Scientist: The target is a bacterial DUF1508 domain-containing protein: MAQGYYKLKGGASYRFTLLAANHEVILTSQSYDSKAGAEGGIESVRNNGPDAKNFEKKVSSASQPYFVLKAGNGQIIGTSEMYSSEAARDNGIASVQTNSPSATVKEE

The starting antibody Fv, numbered sequentially along each chain, is: VH: EVQLVESGGGLIQPGGSLRLSCAASGLTLSKAAISWVRQAPGKGLEWVSVINGDDEIYYADSVKGRFTISRDNSKNTLYLQMNSLRAEDTAVYYCARLQNDGSSWGQGTLVTVSS VL: DIQMTQSPSSLSASVGDRVTITCQASQDIEMELNWYQQKPGKAPKLLIYDALLLQTGVPSRFSGSGSGTDFTFTISSLQPEDIATYYCQQSYSDRWTFGQGTRLEIK

Co-folded model of the target and the binder:
Amino acid sequence: MAQGYYKLKGGASYRFTLLAANHEVILTSQSYDSKAGAEGGIESVRNNGPDAKNFEKKVSSASQPYFVLKAGNGQIIGTSEMYSSEAARDNGIASVQTNSPSATVKEE
Amino acid sequence: EVQLVESGGGLIQPGGSLRLSCAASGLTLSKAAISWVRQAPGKGLEWVSVINGDDEIYYADSVKGRFTISRDNSKNTLYLQMNSLRAEDTAVYYCARLQNDGSSWGQGTLVTVSS
Amino acid sequence: DIQMTQSPSSLSASVGDRVTITCQASQDIEMELNWYQQKPGKAPKLLIYDALLLQTGVPSRFSGSGSGTDFTFTISSLQPEDIATYYCQQSYSDRWTFGQGTRLEIK
């Protein structure tokens, strides 16, 4: 069964994205000081992403629905793209719940 | 809680050298990405260099080959060695953590490169 | 290097006005765009990170939007203490760049 994956990008700062099986980005991390920091962020997304209660639904200043994923301490650990509708945003949440716990890591 | 304090600025002639220091407290520099950012008088911000938590180093093209970033983890201090200084290097130099989990800036130290 | 172009270069507005500043990147930077405020004689302060997210302690009248190449920073109701120069900054590449700045004055 096709699954999503994490893409880990290095450089001056580190970031990761979670992509669905169709290669669409469904979650983007904050920046990290180091590779180890970003890898810890991936583990936090695996642990928190399956539970719908860890998502906060939001609306941008341009009236576009989006969401954030939070860790237990309230820290934002990932942010979605902007969506055209609340229904699309809710599908994005479900996609993160499905893909986050077991997705493999690809280094860029 | 986090404090960054720059020092070592001053007046220098073109072609000269200076070493800037940034002393940190409340933050372990060996684990953090810390940048130098400069601002010429009356001008905008210009990123100069970063050393990240994995000791990877990056420079702006305008300073590459002349400036060297480093840190001394035992002193929790970041350095910027500036060689072959030019008039266009005149600026206030800030050390800064530009990351989203506690962005912090020092007060800056003025470097003036003039005959 | 990725060039960041802000508009306008300066503006004047009245207390209570909605203020909008734009930032355009010379290539797609996804959402890796930050907004800083610099008050006269002070070091810059991060307001918005990753295009959208409000830094802790920053008033809710500040907001951001956009992705890709076009980004917007908004102050919903201008206050006197918002006199400053505002900068966007990309962290997408290995050589970070700032916009040229937007100087905001109160009429």

Colleague: All structures and binding effects here are computed predictions, not laboratory measurements.

Scientist: Is the first trial, VH A32S/VL M31R, predicted to improve on the starting design?

Colleague: Yes, and it becomes the reference, the design to build on. In CDR-L1, methionine only grazes target S80, whereas arginine, a hydrogen-bond donor, bonds to its backbone. VH 32 stays at the fringe of target D33. VH N52 gains a bond to the target A12 backbone, while VL L52 loses packing. The arginine may help, but neither mutation is isolated.

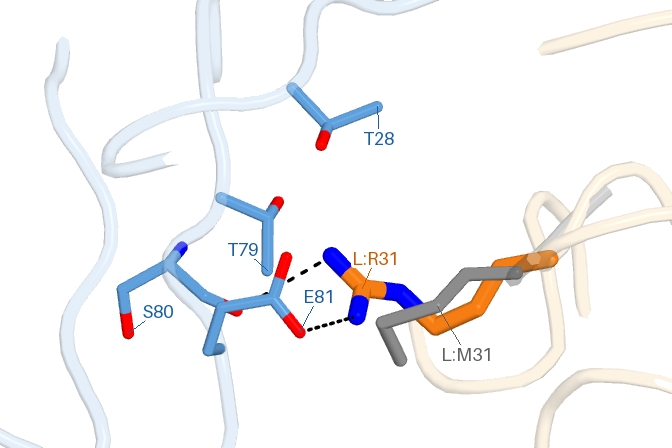
VL M31R near target T79, S80 and E81, with the old side chain gray, the new one orange and target residues blue. The close-ups each come from a single predicted structure, whose polar contacts are dashed; the text follows the consensus of the predictions, so the two can differ.

Scientist: Any predicted binding penalty from VH Y58E?

Colleague: Yes, a large one. The CDR-H2 tyrosine lies against target G11 and A12, and with glutamate the complex cannot be placed reliably. That small, uncharged loop patch probably suits a ring better than a carboxylate.

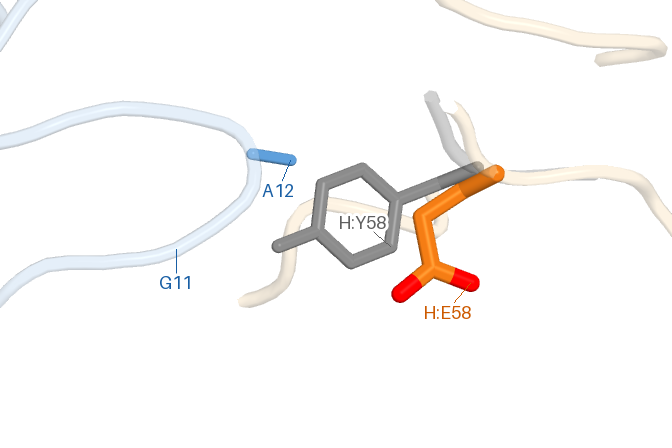
VH Y58E, laid onto the earlier pose, beside target G11 and A12.

Scientist: Would VH Y58F/VL D94F bind any differently from the reference?

Colleague: Yes, far more weakly, the prediction says, with no dependable pose. VH 58 keeps its ring but loses its hydroxyl. In CDR-L3, phenylalanine cannot reproduce the hydrogen bond from VL D94 to the target A12 backbone. Either change could be responsible.

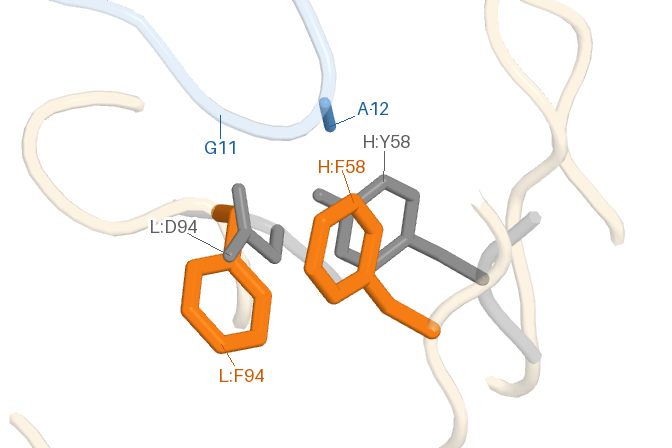
VH Y58F/VL D94F beside target G11 and A12.

Scientist: What happens to binding with VH D54L/VL Y92I?

Colleague: It likely drops sharply, and the binding mode is uncertain. VH D54 in CDR-H2 touches target S34 and hydrogen-bonds to Y14 and the backbone of helical K35; leucine has no polar group for this. VL Y92 bonds to target K9 through its backbone, which isoleucine retains, so its role is less clear.

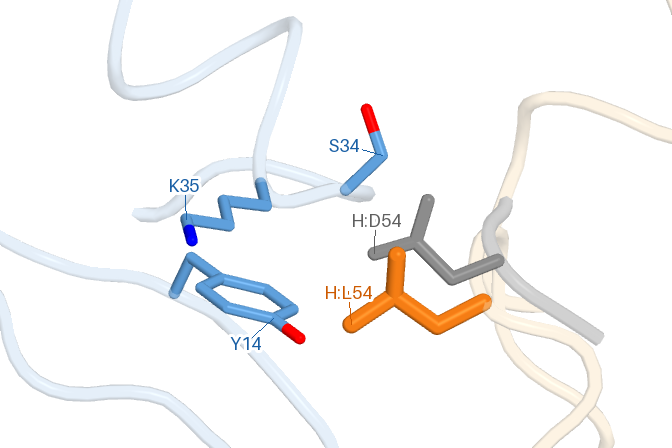
VH D54L, laid onto the earlier pose, near target Y14, S34 and K35.

Scientist: True or false: VH K31F/D54A is predicted to bind less tightly than the reference.

Colleague: True, much less, with no convincing pose. VH K31 in CDR-H1 only brushes target D33, though phenylalanine removes a positive charge near that acid. Alanine drops VH D54's hydrogen-bonding carboxylate, making that position a recurring suspect.

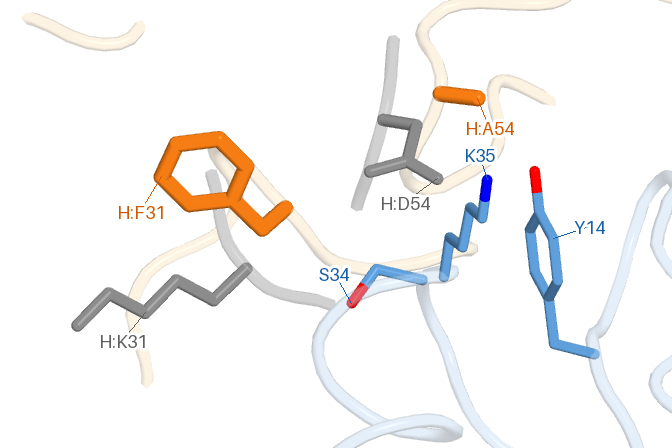
VH K31F/D54A, laid onto the earlier pose, with target Y14, S34 and K35.

Scientist: Is VH N52S/VL L52M a predicted improvement?

Colleague: No, a big step backward, and the pose is unresolved. VH N52 hydrogen-bonds to the backbone of target G11 and A12, which serine may be too short to reach. VL L52 only skims target T79 and M82, so I suspect the asparagine, without proof.

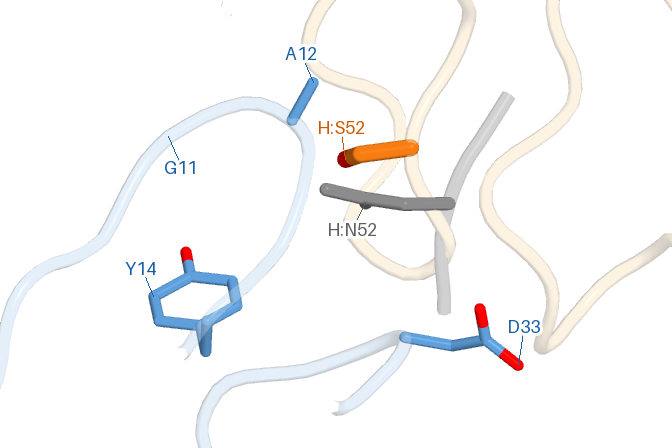
VH N52S near target G11, A12, Y14 and D33.

Scientist: Any predicted penalty from VH S32L?

Colleague: None; it's a bonus, and this becomes the reference. Serine hardly reaches target D33, while leucine packs against it. The extra bulk probably fills space beside the aspartate, showing that even a charged residue can offer useful packing surface.

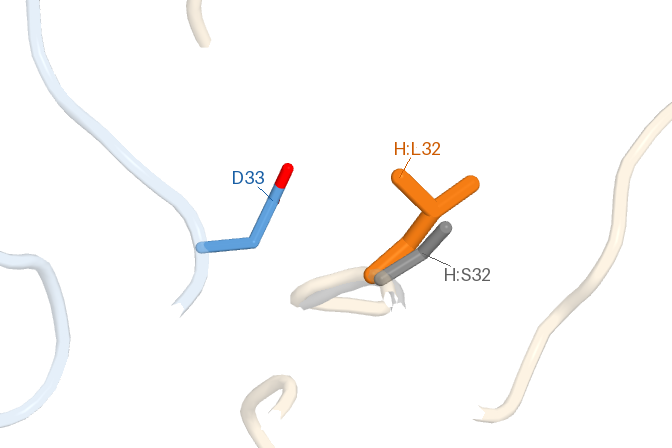
VH S32L beside target D33.

Scientist: Would VH N52M/VL D94M change binding?

Colleague: Yes, it is predicted to be far weaker, without a trustworthy pose. VH N52 bonds to the backbone of target G11, and VL D94 to that of A12. Methionine replaces neither bond well, which suggests this loop needs polar partners.

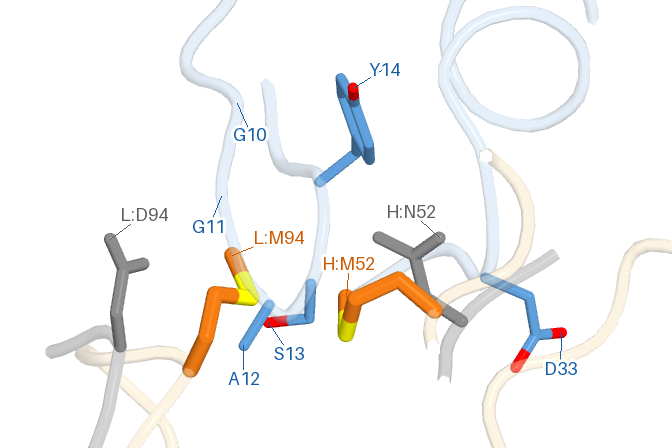
VH N52M/VL D94M, laid onto the earlier pose, around target G11 and A12.

Scientist: What happens with VH A33D/N100L?

Colleague: Predicted binding falls steeply. VH A33 packs against target D33 and bonds to it through the backbone; the new aspartate instead bonds to target G11 and A12, perhaps repelled by the like charge. In CDR-H3, leucine touches target S31 but forfeits VH N100's hydrogen bonds to it. VH D54 also loses target Y14. The new bonds apparently don't compensate.

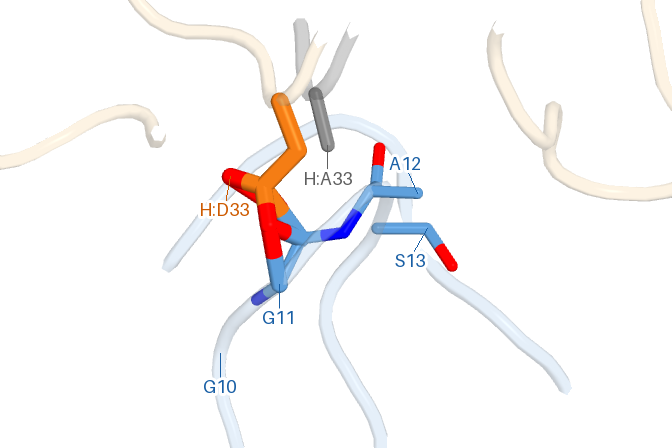
VH A33D near target G11 and A12, with the old binder laid onto the new pose.

Scientist: True or false: VL L53V/Y92L is expected to bind less tightly.

Colleague: True, by a wide margin, and no pose is reliable. VL L53 in CDR-L2 rests on target I76, which the shorter valine may struggle to reach. Leucine at VL 92 could keep the backbone bond to target K9, so the contacts don't fully explain the loss.

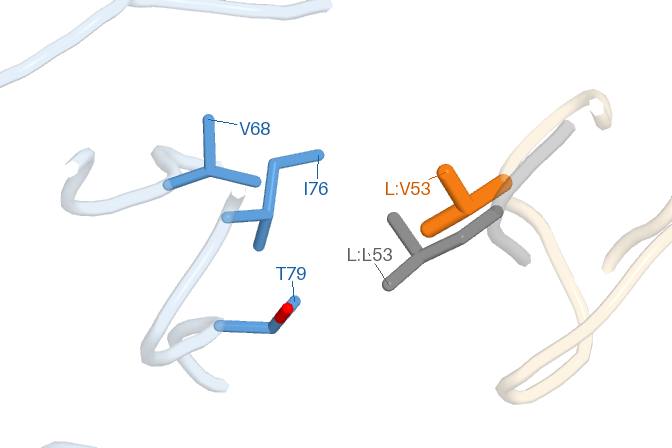
VL L53V, laid onto the earlier pose, near target V68, I76 and T79.

Scientist: Is VH V50I/N100K predicted to beat the reference?

Colleague: No, it is far worse, with no settled pose. VH V50 makes only slight contact with target A12, and isoleucine adds bulk there. Lysine replaces the amide bonding to target S31 and brings positive charge near target R15, a plausible but unisolated cause.

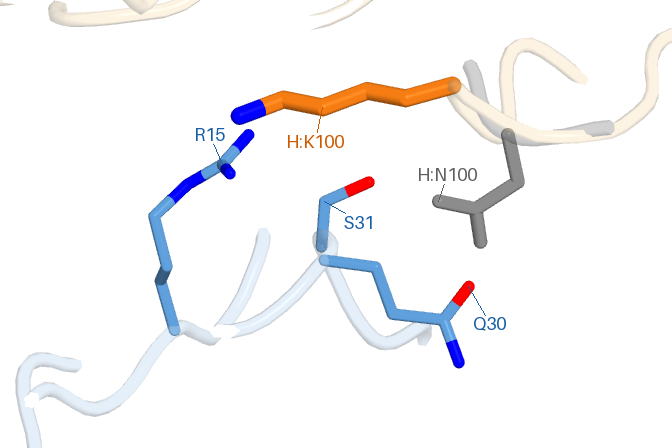
VH N100K, laid onto the earlier pose, near target R15, Q30 and S31.

Scientist: Any predicted penalty from VH D54A/VL L53V?

Colleague: Yes, a heavy one. Alanine loses the bonds to target Y14 and K35, merely brushing D33 and S34. Valine loosens the packing on target I76. VL L52 gains contact with target M82, but shortening both side chains seems to cost more.

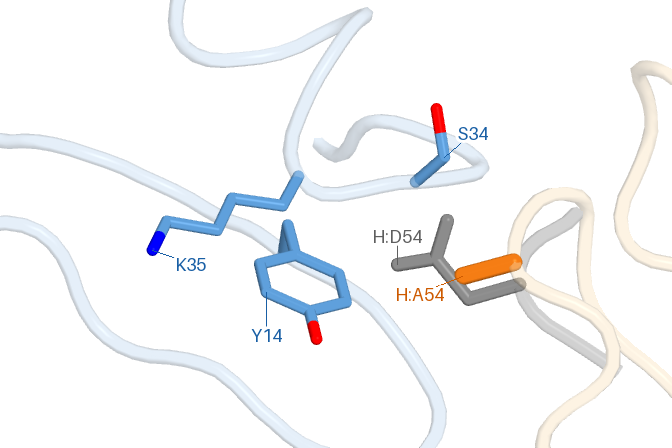
VH D54A near target Y14, S34 and K35.

Scientist: Would VH A33H/VL L52F bind any differently?

Colleague: Yes, more strongly by prediction, so it becomes the reference. Histidine keeps alanine's packing and backbone bond with target D33 and also reaches S13. Phenylalanine covers target Y66, E81 and M82, where leucine made only glancing contact. VL E30 gains a salt bridge to target K7, and VL L53 shifts from target I76 to Y66 and T79. VH D54 loses its bond to target Y14, so that bond seems dispensable. Both rings plausibly fill spare room, though their contributions can't be separated.

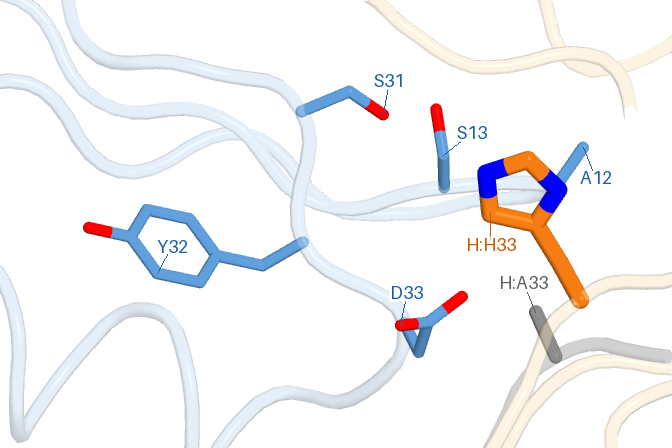
VH A33H near target S13, Y32 and D33.

Scientist: What happens to binding with VH D54Y?

Colleague: It likely plummets, leaving the pose in doubt. The aspartate still touches target S34 and bonds to the K35 backbone. Leucine and alanine also fared badly here, albeit in pairs, so this helix edge probably wants a compact hydrogen-bond acceptor.

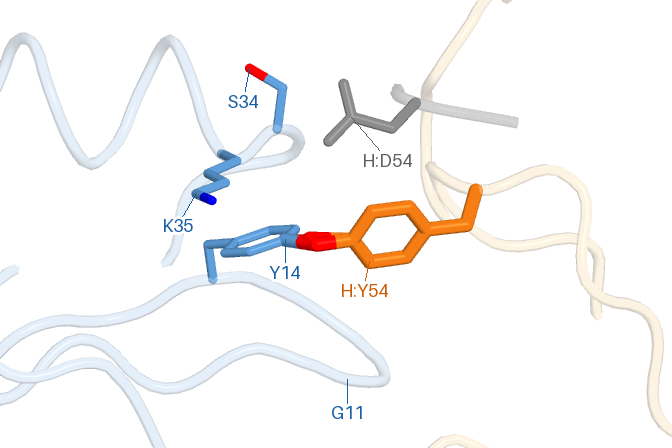
VH D54Y near target Y14, S34 and K35.

Scientist: True or false: VL D50G/L54A is predicted to bind less tightly.

Colleague: True. These CDR-L2 mutations remove a salt bridge to target R15 and packing on target S61, and neither small replacement keeps a steady contact. VL E32 also loses its bridge to target K9. VL R31's added contact with target E81 apparently falls short of repaying that.

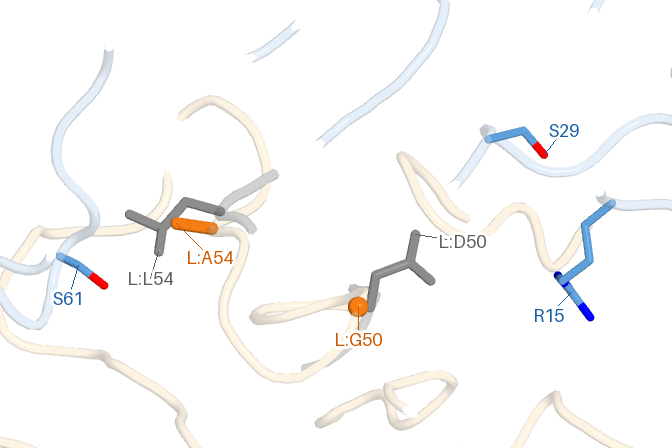
VL D50G/L54A with target R15, S29 and S61.

Scientist: Is VL E32D/Y92K a predicted improvement?

Colleague: No, a major setback, with no credible pose. VL E32 bridges target K9 and R15; aspartate keeps the charge but has less reach. VL Y92 packs against target K9, where lysine would bring a like charge. Either could disrupt this basic patch.

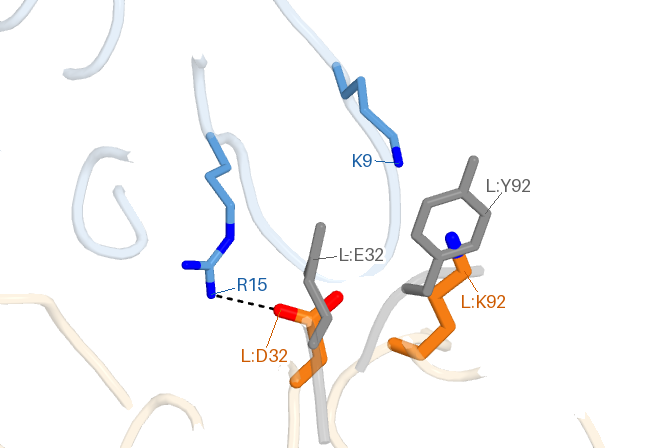
VL E32D/Y92K beside target K9 and R15.

Scientist: Which design comes out best?

Colleague: The one carrying VH A32L/A33H and VL M31R/L52F, predicted to bind far better than the start, with a confidently modelled interface: VH: EVQLVESGGGLIQPGGSLRLSCAASGLTLSKLHISWVRQAPGKGLEWVSVINGDDEIYYADSVKGRFTISRDNSKNTLYLQMNSLRAEDTAVYYCARLQNDGSSWGQGTLVTVSS VL: DIQMTQSPSSLSASVGDRVTITCQASQDIERELNWYQQKPGKAPKLLIYDAFLLQTGVPSRFSGSGSGTDFTFTISSLQPEDIATYYCQQSYSDRWTFGQGTRLEIK

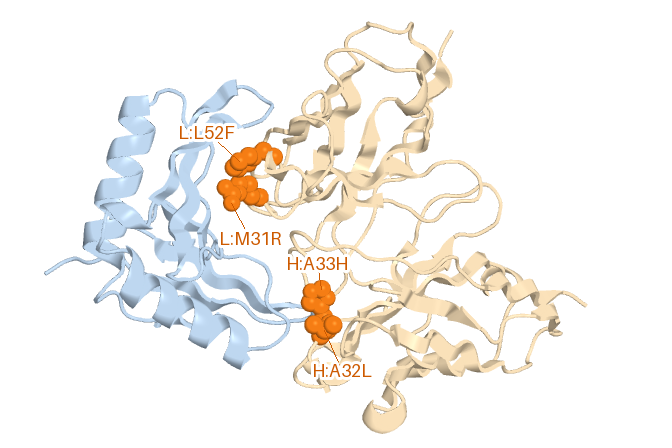
The final complex, target pale blue and binder pale orange, with side chains that differ from the start as orange spheres.

Scientist: What does this target want from a binder?

Colleague: The predictions favor acids at VL 30, 32 and 50, facing target K7, K9 and R15. Around target D33, they favor VH R97's salt bridge and packing from VH L32 and H33. The target's G11–A12 loop suits VH Y58's ring and VH N52's amide, while VH D54 and N100 supply compact polar partners for target K35 and S31. On the Y66–M82 side, they favor aromatic VL F52 and hydrophobic L53, with VL R31 bonding to target S80.

They argue against swapping those hydrogen-bonding side chains for greasy ones, shortening side chains that already reach the target, or placing like charges together, though much of that evidence comes from paired mutations. The predicted gains come with larger side chains where contact was light, keeping the polar anchors in place.